# Editing an antibody Fv against a DUF2281 domain-containing protein

The target, a DUF2281 domain-containing protein from Dyella: MDQDALYTKAVRLREILNDLSPSSEAAQTLLAAIGPLLERAISREVSAPLERHMPGGHMVWVEESLRDFPELEEAYAQFQNEILGGR

The starting Fv, numbered sequentially along each chain: VH: EVQLVQSGAEVKKPGASVKVSCKASGYTFTSYYIYWVRQAPGQGLEWIGEIKPSTGATNFNEKFKSRATLTVDTSTSTAYLELSSLRSEDTAVYYCARLSGDDYWGQGTLVTVSS VL: DIQMTQSPSSLSASVGDRVTITCKASQNIIKFLAWFQQKPGKAPKGLIYSANKLFSGVPSRFSGSGSGTDFTLTISSLQPEDFATYYCQQVFESPYTFGQGTKVEIK

Structure prediction before any mutation:
């Protein structure tokens, strides 16, 4: 797990979610689920890869209102892959 | 119309493997997750895992992770579940599903594990 | 793993009755909850996703409510075709666990 890559991907994902949240209840719900993890990653406080997929992956894939934002899906996937240790 | 058509029933002995297919039609196969769920006779539903067809990325119930393999063949729009080291408690109907604002399910595949 | 507990395990009701089924999560799952209907010998059918949003084609007599740990599926006026078993499922954290089911029998 690369701490600089994790930081960059966390910042990107947080930016997208913050931009969507004023107009998307689904984005607000996702931010509530993973926001604390994003802040830990940005603060470089994630010391080991996660053992499980992070919350919200199902919502990113099945929620019709979020499927219109492919950059969200990509940013979510990139951050999750990094925090799982590159898998 | 969207369809998920699963392979036929299987009878297996303990220790064997089974591979269940789920052929999708009527939509862009790579745009949606394929979800796998099973149901033992007279029992509730149990989530096995899911796969993103465009990348092959998977997420498993840890209970099955050492014995289950999820794959796709995008050229035939088909998803596969392989479960190895079968036990009698693996006897169940196995379902594939595509879930979004609309939900579609395969018809189910009965896998019976008996001596 | 997050445990999902449904109440009641079974019920009998008459056509036209208002039916309420509850589902409790062992931890906060926000709104990451779905409801499914299953008839004997058939695949499950999605009713509700994200706690309160209807899947396409689901009759408006079905509704979902709740957030956090306590969730409710309501059938406002029970119909004969609503005889089935109902399951909740959390989709917050893998493994995505189901409740044990609620069997609804129509008198």
């Amino acid at each position: 797990m690369d701490q600089d890559a994790l930081y960059t991907k966390a910042v990107r994902l947080r930016e997208i979610l913050n931009d969507l949240s004023p107009s998307s209840e689904a984005a607000q719900t996702l931010l509530a689920a993973i926001g604390p993890l994003l802040e830990r990653a940005i603060s470089r406080e994630v010391s080991a890869p996660l053992e499980r997929h992070m919350p919200g992956g199902h919502m990113v894939w099945v929620e019709e209102s979020l499927r219109d934002f492919p950059e969200l899906e990509e940013a979510y996937a990139q951050f999750q892959n990094e925090i799982l240790g590159g898998r | 119309e969207v369809q998920l058509v699963q392979s036929g029933a299987e009878v297996k002995k303990p220790g064997a493997s089974v591979k269940v297919s789920c052929k999708a039609s009527g939509y862009t196969f790579t745009s949606y997750y394929i979800y796998w769920v099973r149901q033992a006779p007279g029992q509730g539903l149990e989530w096995i895992g899911e796969i993103k067809p465009s990348t092959g990325a998977t997420n498993f119930n840890e209970k099955f992770k050492s014995r289950a393999t999820l794959t796709v063949d995008t050229s035939t729009s088909t998803a596969y579940l392989e479960l190895s080291s079968l036990r009698s408690e693996d006897t169940a109907v196995y379902y594939c599903a595509r879930l979004s604002g609309d939900d579609y399910w395969g018809q189910g595949t009965l896998v019976t594990v008996s001596s | 793993d997050i445990q999902m507990t449904q109440s009641p395990s079974s019920l009998s009701a008459s056509v036209g009755d208002r039916v309420t089924i509850t589902c409790k999560a062992s931890q906060n799952i926000i709104k990451f909850l779905a409801w499914f209907q299953q008839k004997p010998g058939k695949a499950p059918k999605g009713l509700i996703y994200s706690a309160n949003k209807l899947f396409s084609g689901v009759p408006s007599r079905f509704s979902g409510s709740g957030s956090g740990t306590d969730f409710t599926l309501t059938i406002s006026s029970l119909q004969p075709e609503d005889f089935a078993t109902y399951y909740c499922q959390q989709v917050f954290e893998s493994p995505y666990t189901f409740g044990q089911g609620t069997k609804v029998e129509i008198k």

All structures and binding effects described here came from computational prediction, not laboratory measurement.

## Round 1: VH S to W at position 31 and S to Y at position 100; VL P to Y at position 95

Introducing these edits lowered the predicted affinity. In CDR-H1, VH W31 lost serine's backbone hydrogen bond to target R67. In CDR-H3, VH Y100 bonded to R67 instead of target E64, while VL Y95 in CDR-L3 packed against target R52. Backbone bonds from VH G101 to E64 and VL S94 to R52 also disappeared, suggesting that the bulky rings displaced their loops.

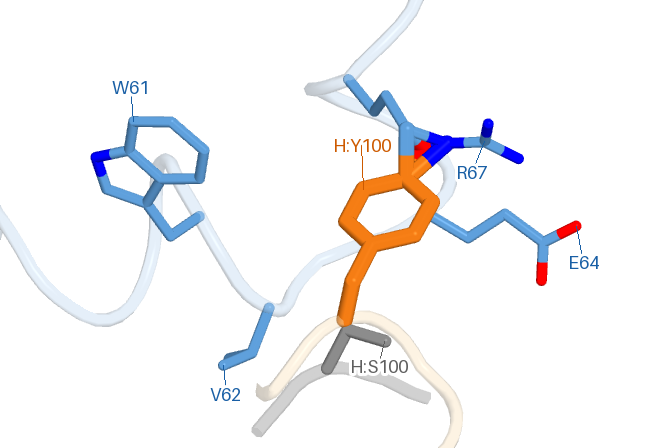
VH S to Y at position 100 near target W61, V62, E64 and R67, with the old side chain gray, the new one orange and target residues blue. Only one of the repeated predictions is pictured each time, with dashes for its possible hydrogen bonds; the text goes by what most predictions agree on, which may be fewer bonds.

## Round 2: VH Y to W at position 33, T to R at position 58 and N to T at position 59

This variant was predicted to bind about as well as the parent. The larger ring at VH 33 shifted from target W61 to target H58. Both CDR-H2 edits gave up hydrogen bonds to target H53, though VH T59 still packed there. A new backbone bond between VL F92 and target G56 may have partly compensated.

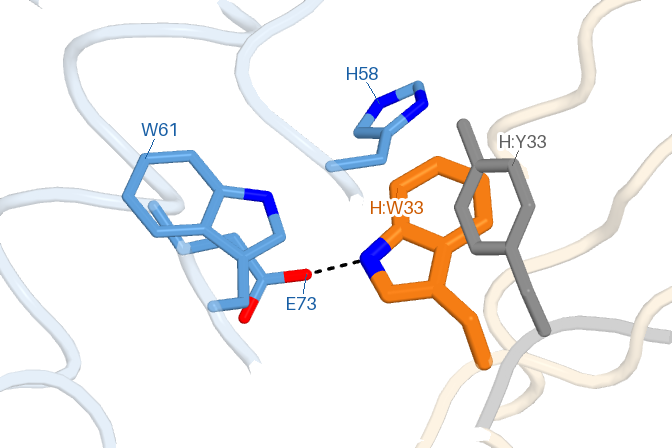
VH Y to W at position 33 near target H58, W61 and E73.

## Round 3: VH Y to D at position 33, Y to N at position 35 and T to E at position 58; VL V to Q at position 91

Together, these edits were a predicted loss for binding. VL Q91 added a hydrogen bond to target H58, but VH N35 barely reached that histidine, and VH E58 lost the backbone bond to target H53. VH D33 still touched target W61, although a small carboxylate is generally a poor partner for an indole ring.

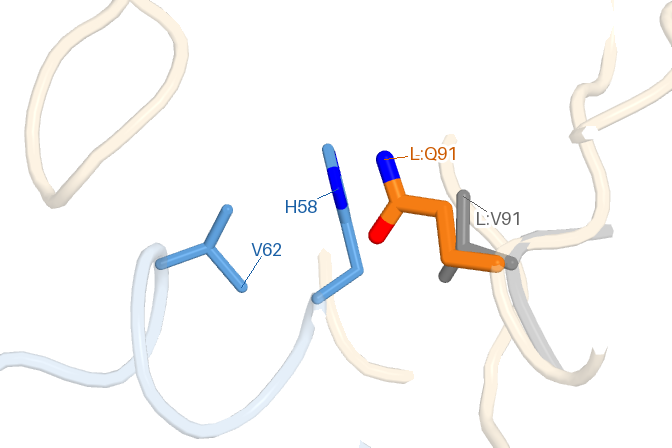
VL V to Q at position 91 near target H58 and V62.

## Round 4: VH K to Y at position 52 and G to K at position 101; VL I to N at position 30

With these edits in place, predicted binding was far weaker than the parent's, and no reliable pose emerged. In the parent, VH K52 paired with target E73, VH G101 bonded through its backbone to target E64, and VL I30 covered target A32 and A33. Losing the charge, the flexibility or the hydrophobic cover could each have mattered.

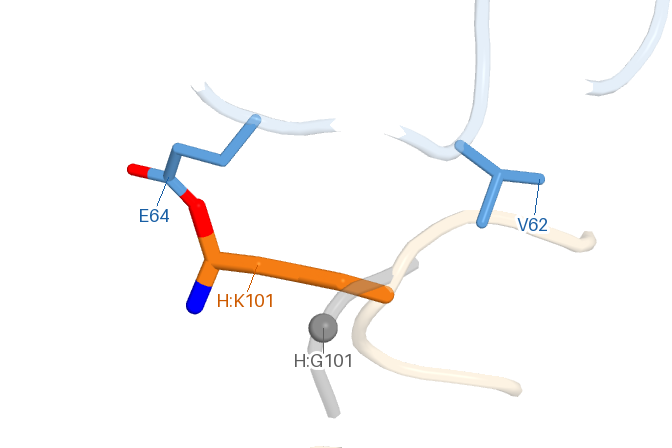
VH G to K at position 101 near target V62 and E64.

## Round 5: VL V to A at position 91

Following this edit, the complex showed essentially unchanged predicted binding. Alanine packed against target H58 as valine had, so the extra methyl groups seemed dispensable. The parent kept valine.

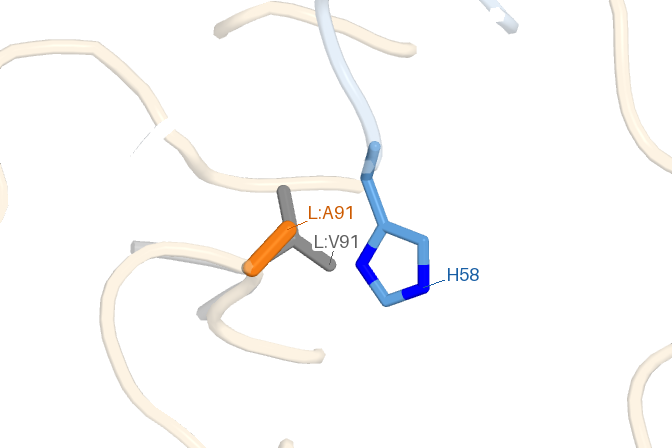
VL V to A at position 91 near target H58.

## Round 6: VL S to R at position 50

The computed verdict was strongly favorable, and this variant became the parent. In CDR-L2, serine had only grazed target M59 and E63. Arginine lay against target A26, T29 and M59 and formed salt bridges with target E25 and E63, its reach and charge apparently suiting this acidic patch. VL K53 switched from E63 to E25, and VL K31 lost E25.

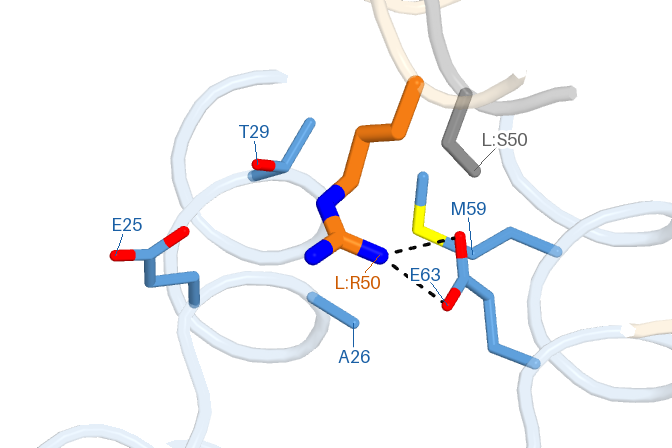
VL S to R at position 50 near target E25, A26, T29, M59 and E63.

## Round 7: VL F to L at position 92

Introducing leucine left the predicted affinity about the same. It preserved packing on target P55 and added a backbone bond to target G56, so an aromatic ring appeared unnecessary. The parent was retained.

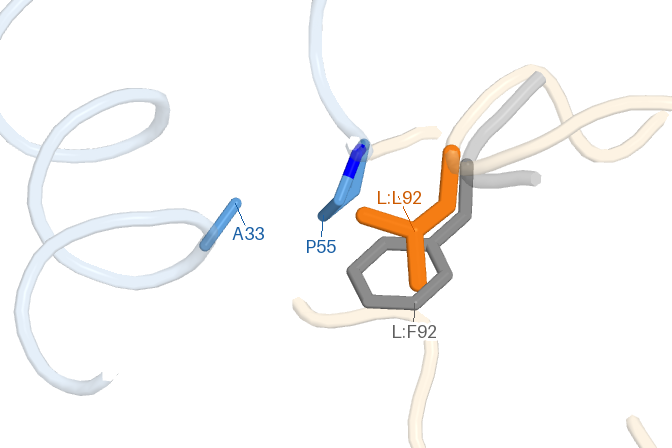
VL F to L at position 92 near target A33 and P55.

## Round 8: VH Y to K at position 33 and L to Y at position 99; VL F to L at position 92

This variant was a better predicted binder than the parent and replaced it. VH Y99 in CDR-H3 packed against target H58 and V62, which leucine had scarcely reached, while VH Y35 lost contact with H58. VH K33 stayed against target W61, and VH G101 gained a backbone bond to V62, though VH D102 came close to the like-charged target E64. VL L92 repeated its round 7 contacts. Since it had been neutral alone, the gain probably involved one or both VH edits.

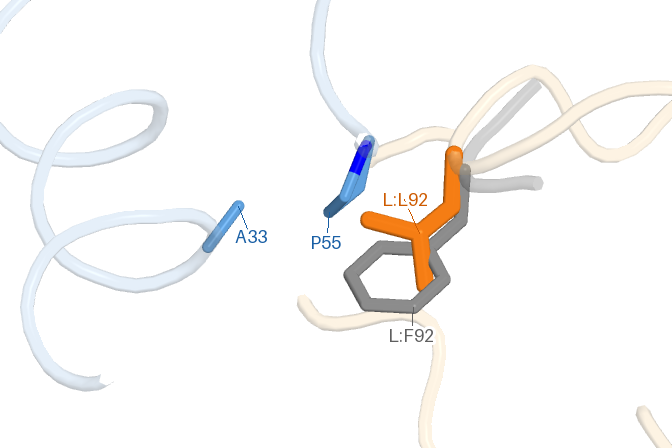
VL F to L at position 92 near target A33 and P55.

## Round 9: VH S to A at position 100; VL Y to G at position 49, R to Y at position 50 and L to N at position 92

The combination was a large predicted loss, with no dependable pose. VH S100 had contributed little contact, but the VL edits removed the framework ring against target E63, the arginine pairing with target E25 and E63, and the leucine against target P55. Their separate costs could not be resolved.

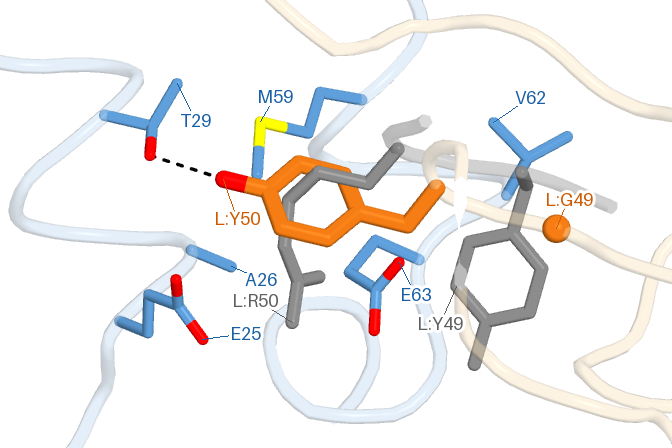
VL R to Y at position 50 and Y to G at position 49 near target E25, A26, T29, M59, V62 and E63.

## Round 10: VH G to S at position 101; VL Y to L at position 49, R to S at position 50 and F to Y at position 55

With these edits, predicted binding was stronger than the parent's, and all were carried forward. VL S50 gave up arginine's broad contacts but hydrogen-bonded to target E63. VL L49 barely met that glutamate, and VL K53 regained its salt bridge to it. VH S101 kept the backbone bond to target V62, while VL Y55 made no lasting contact.

Elsewhere, VH N59 regained its hydrogen bond to target H53, and VH D102 no longer sat close to target E64. Relief of that repulsion may have helped. Arginine's value at VL 50 seemed to depend on its surroundings.

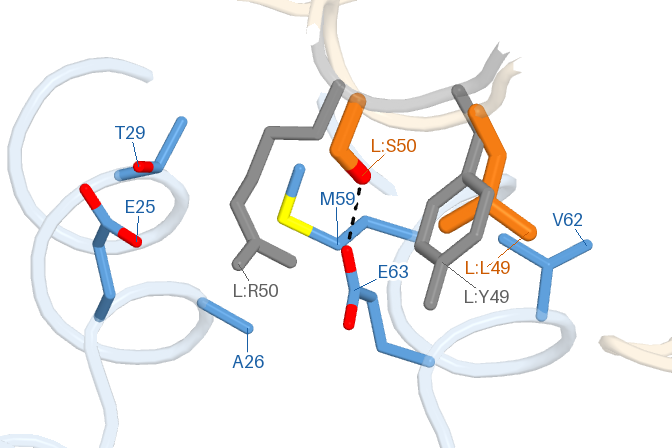
VL R to S at position 50 and Y to L at position 49 near target E25, A26, T29, M59, V62 and E63.

## Round 11: VL K to Y at position 53

Following this edit, the complex showed severely impaired predicted binding and no credible pose. Lysine had packed against target E63 and paired with its charge. Neutral tyrosine could not supply that salt bridge, a likely cause of the loss.

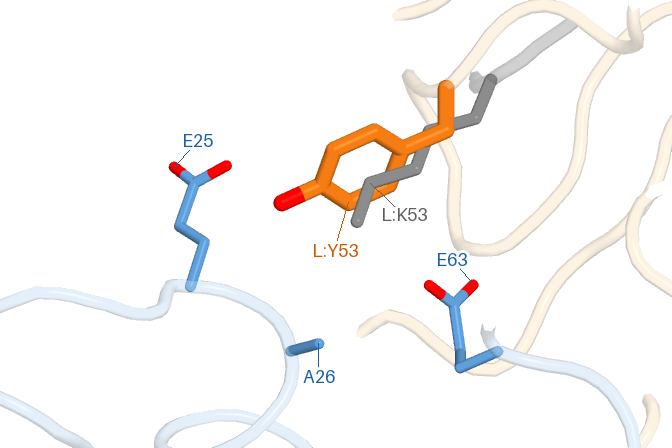
VL K to Y at position 53 near target E25, A26 and E63.

## Round 12: VL I to Y at position 30

The computed verdict was neutral, and the parent stayed. Tyrosine in CDR-L1 covered target A32 and A33 as isoleucine had, suggesting that this patch accepted either an aliphatic or an aromatic partner.

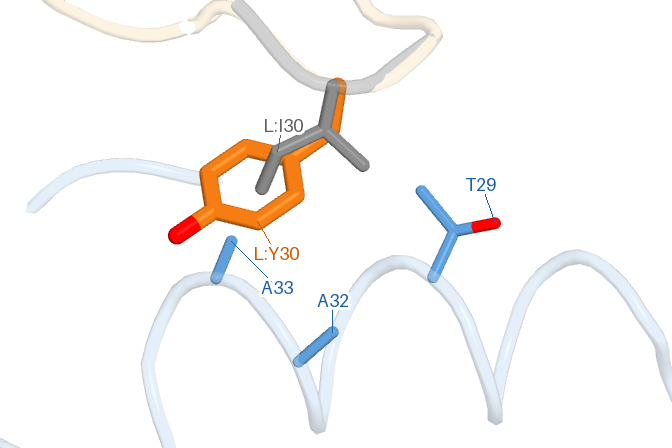
VL I to Y at position 30 near target T29, A32 and A33.

## Round 13: VH K to Y at position 33 and S to V at position 100; VL K to H at position 53

Introducing these edits sharply lowered the predicted affinity. VH Y33 still packed on target W61 and VH V100 reached target E64, but VH S101 lost its backbone bond to target V62. The mostly neutral histidine at VL 53 bonded to target E25 and abandoned target E63. That lost salt bridge was a plausible contributor, given round 11.

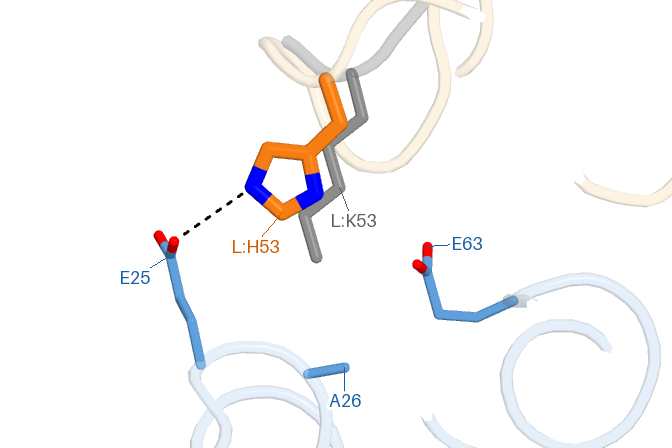
VL K to H at position 53 near target E25, A26 and E63.

## Round 14: VH N to Y at position 59; VL I to W at position 30, K to R at position 31 and K to H at position 53

This variant was a far worse predicted binder than the parent and could not be placed reliably. The edits altered the partners of target H53, A32, A33, E25 and E63. Arginine preserved the charge at VL 31, but VL K53 was again missing, which may have been enough.

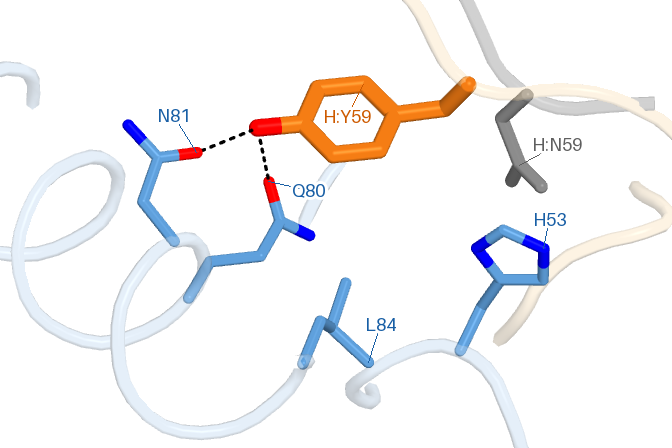
VH N to Y at position 59 near target H53, Q80, N81 and L84.

## Round 15: VH Y to L at position 99; VL F to W at position 32 and S to G at position 50

These edits were a large predicted loss, leaving the pose uncertain. VL F32 in CDR-L1 had nestled among target T29, A33, G56 and M59, where tryptophan may have been too large. The variant also lacked the VH ring against target H58 and V62 and the VL hydroxyl bonded to target E63.

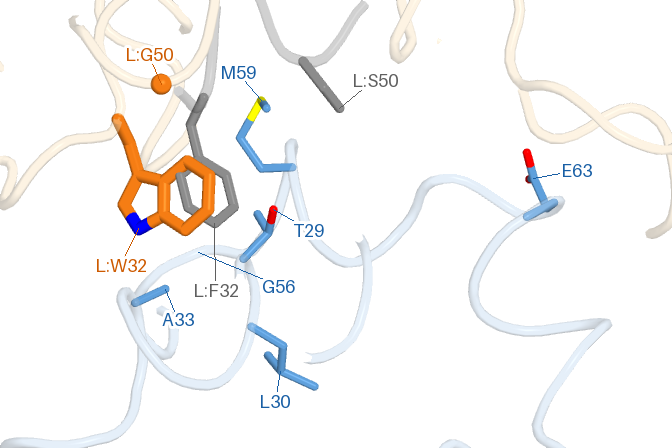
VL F to W at position 32 and S to G at position 50 near target T29, L30, A33, G56, M59 and E63.

## Round 16: VH K to Y at position 52 and Y to L at position 99; VL L to Y at position 92 and Y to F at position 96

With these edits in place, predicted binding was far weaker. VH Y52 kept contact with target W61 but lost the salt bridge to target E73, and VH L99 touched target H58 without reaching V62. VL Y92 lost the backbone bond to target G56, and VL F96 no longer held H58. A new salt bridge from VL E93 to target R52 apparently could not compensate.

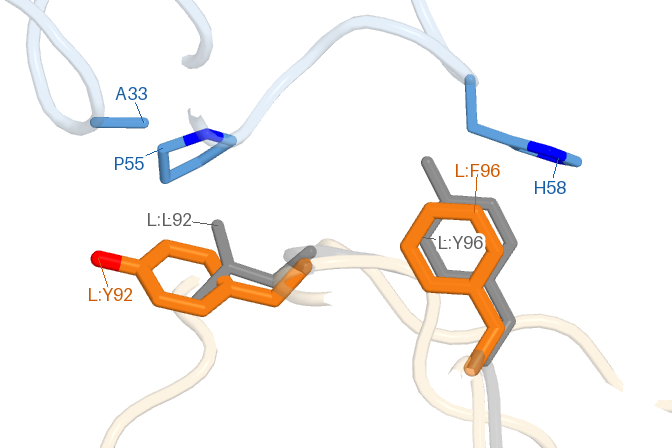
VL L to Y at position 92 and Y to F at position 96 near target A33, P55 and H58.

## Round 17: VH S to H at position 101

Following this edit, predicted binding was essentially unchanged, and the parent was kept. Histidine exchanged the backbone bond to target V62 for packing and a hydrogen bond with target E64, seemingly an even trade.

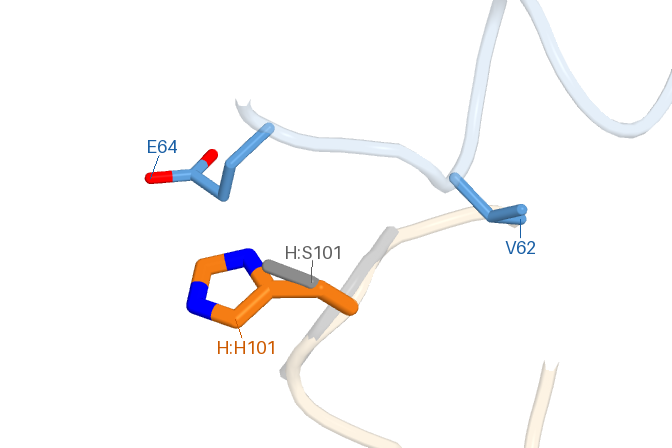
VH S to H at position 101 near target V62 and E64.

## Round 18: VH Y to F at position 99; VL L to F at position 49, L to P at position 92 and S to T at position 94

The computed verdict was strongly unfavorable, with no trustworthy pose. Proline, which restricts the backbone and lacks an amide hydrogen, may have disrupted the CDR-L3 bonds from VL 92 to target G56 and VL 94 to target R52. Effects from the lost hydroxyl at VH 99 or the added bulk at VL 49 and 94 could not be excluded.

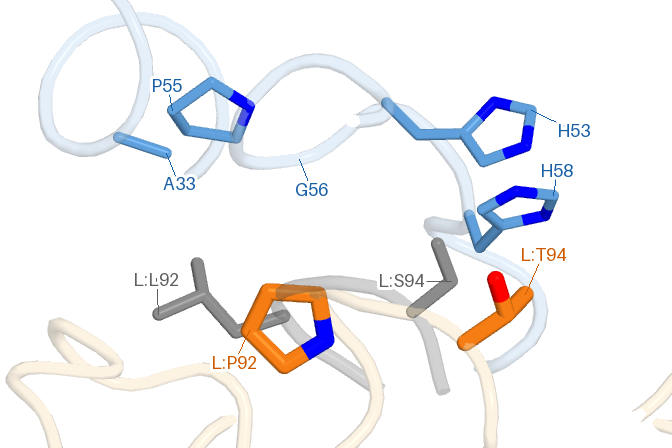
VL L to P at position 92 and S to T at position 94 near target A33, H53, P55, G56 and H58.

## The resulting design

The best design came from round 10: VH: EVQLVQSGAEVKKPGASVKVSCKASGYTFTSYKIYWVRQAPGQGLEWIGEIKPSTGATNFNEKFKSRATLTVDTSTSTAYLELSSLRSEDTAVYYCARYSSDDYWGQGTLVTVSS VL: DIQMTQSPSSLSASVGDRVTITCKASQNIIKFLAWFQQKPGKAPKGLILSANKLYSGVPSRFSGSGSGTDFTLTISSLQPEDFATYYCQQVLESPYTFGQGTKVEIK

It differed from the start by VH K33, Y99 and S101 and VL L49, Y55 and L92, with VL 50 back at serine. It had a confidently modelled interface and was predicted to bind far better than the starting Fv.

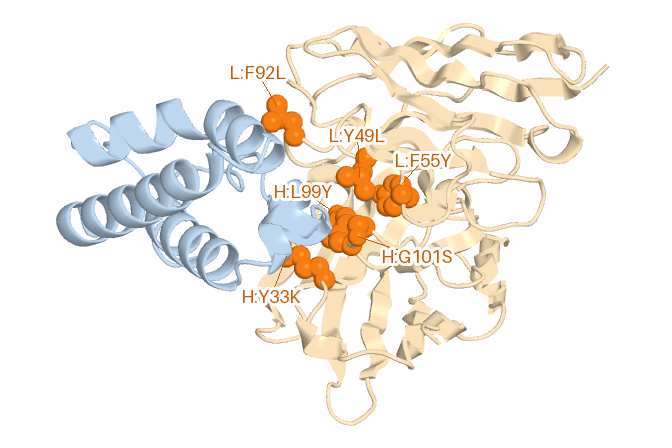
The final complex, with the target pale blue, the binder pale orange and side chains differing from the start as orange spheres.

## What the target wants from a binder

The predictions favored positive charge facing the target's glutamates: VL K53 at E63, VL K31 at E25 and VH K52 at E73. Of these, only VL K53 was tested alone. At VL 50, arginine gave a large predicted gain, yet serine served well once other positions had changed.

The favored packing placed VH Y99 and VL Y96 against target H58, VH K33 and K52 against target W61, VL F32 near target M59, and VL L92 against target P55. Hydrogen bonds from VH N59 to target H53, and backbone bonds from CDR-L3 and CDR-H3, completed the fit. VL 30 tolerated isoleucine or tyrosine, VL 91 valine or alanine, and VH 101 serine or histidine.

The predictions argued most clearly against removing the charge at VL 53. Replacing VH K52 or Y99, enlarging VL F32, or putting proline at VL 92 also accompanied large predicted losses, though only in combination with other edits.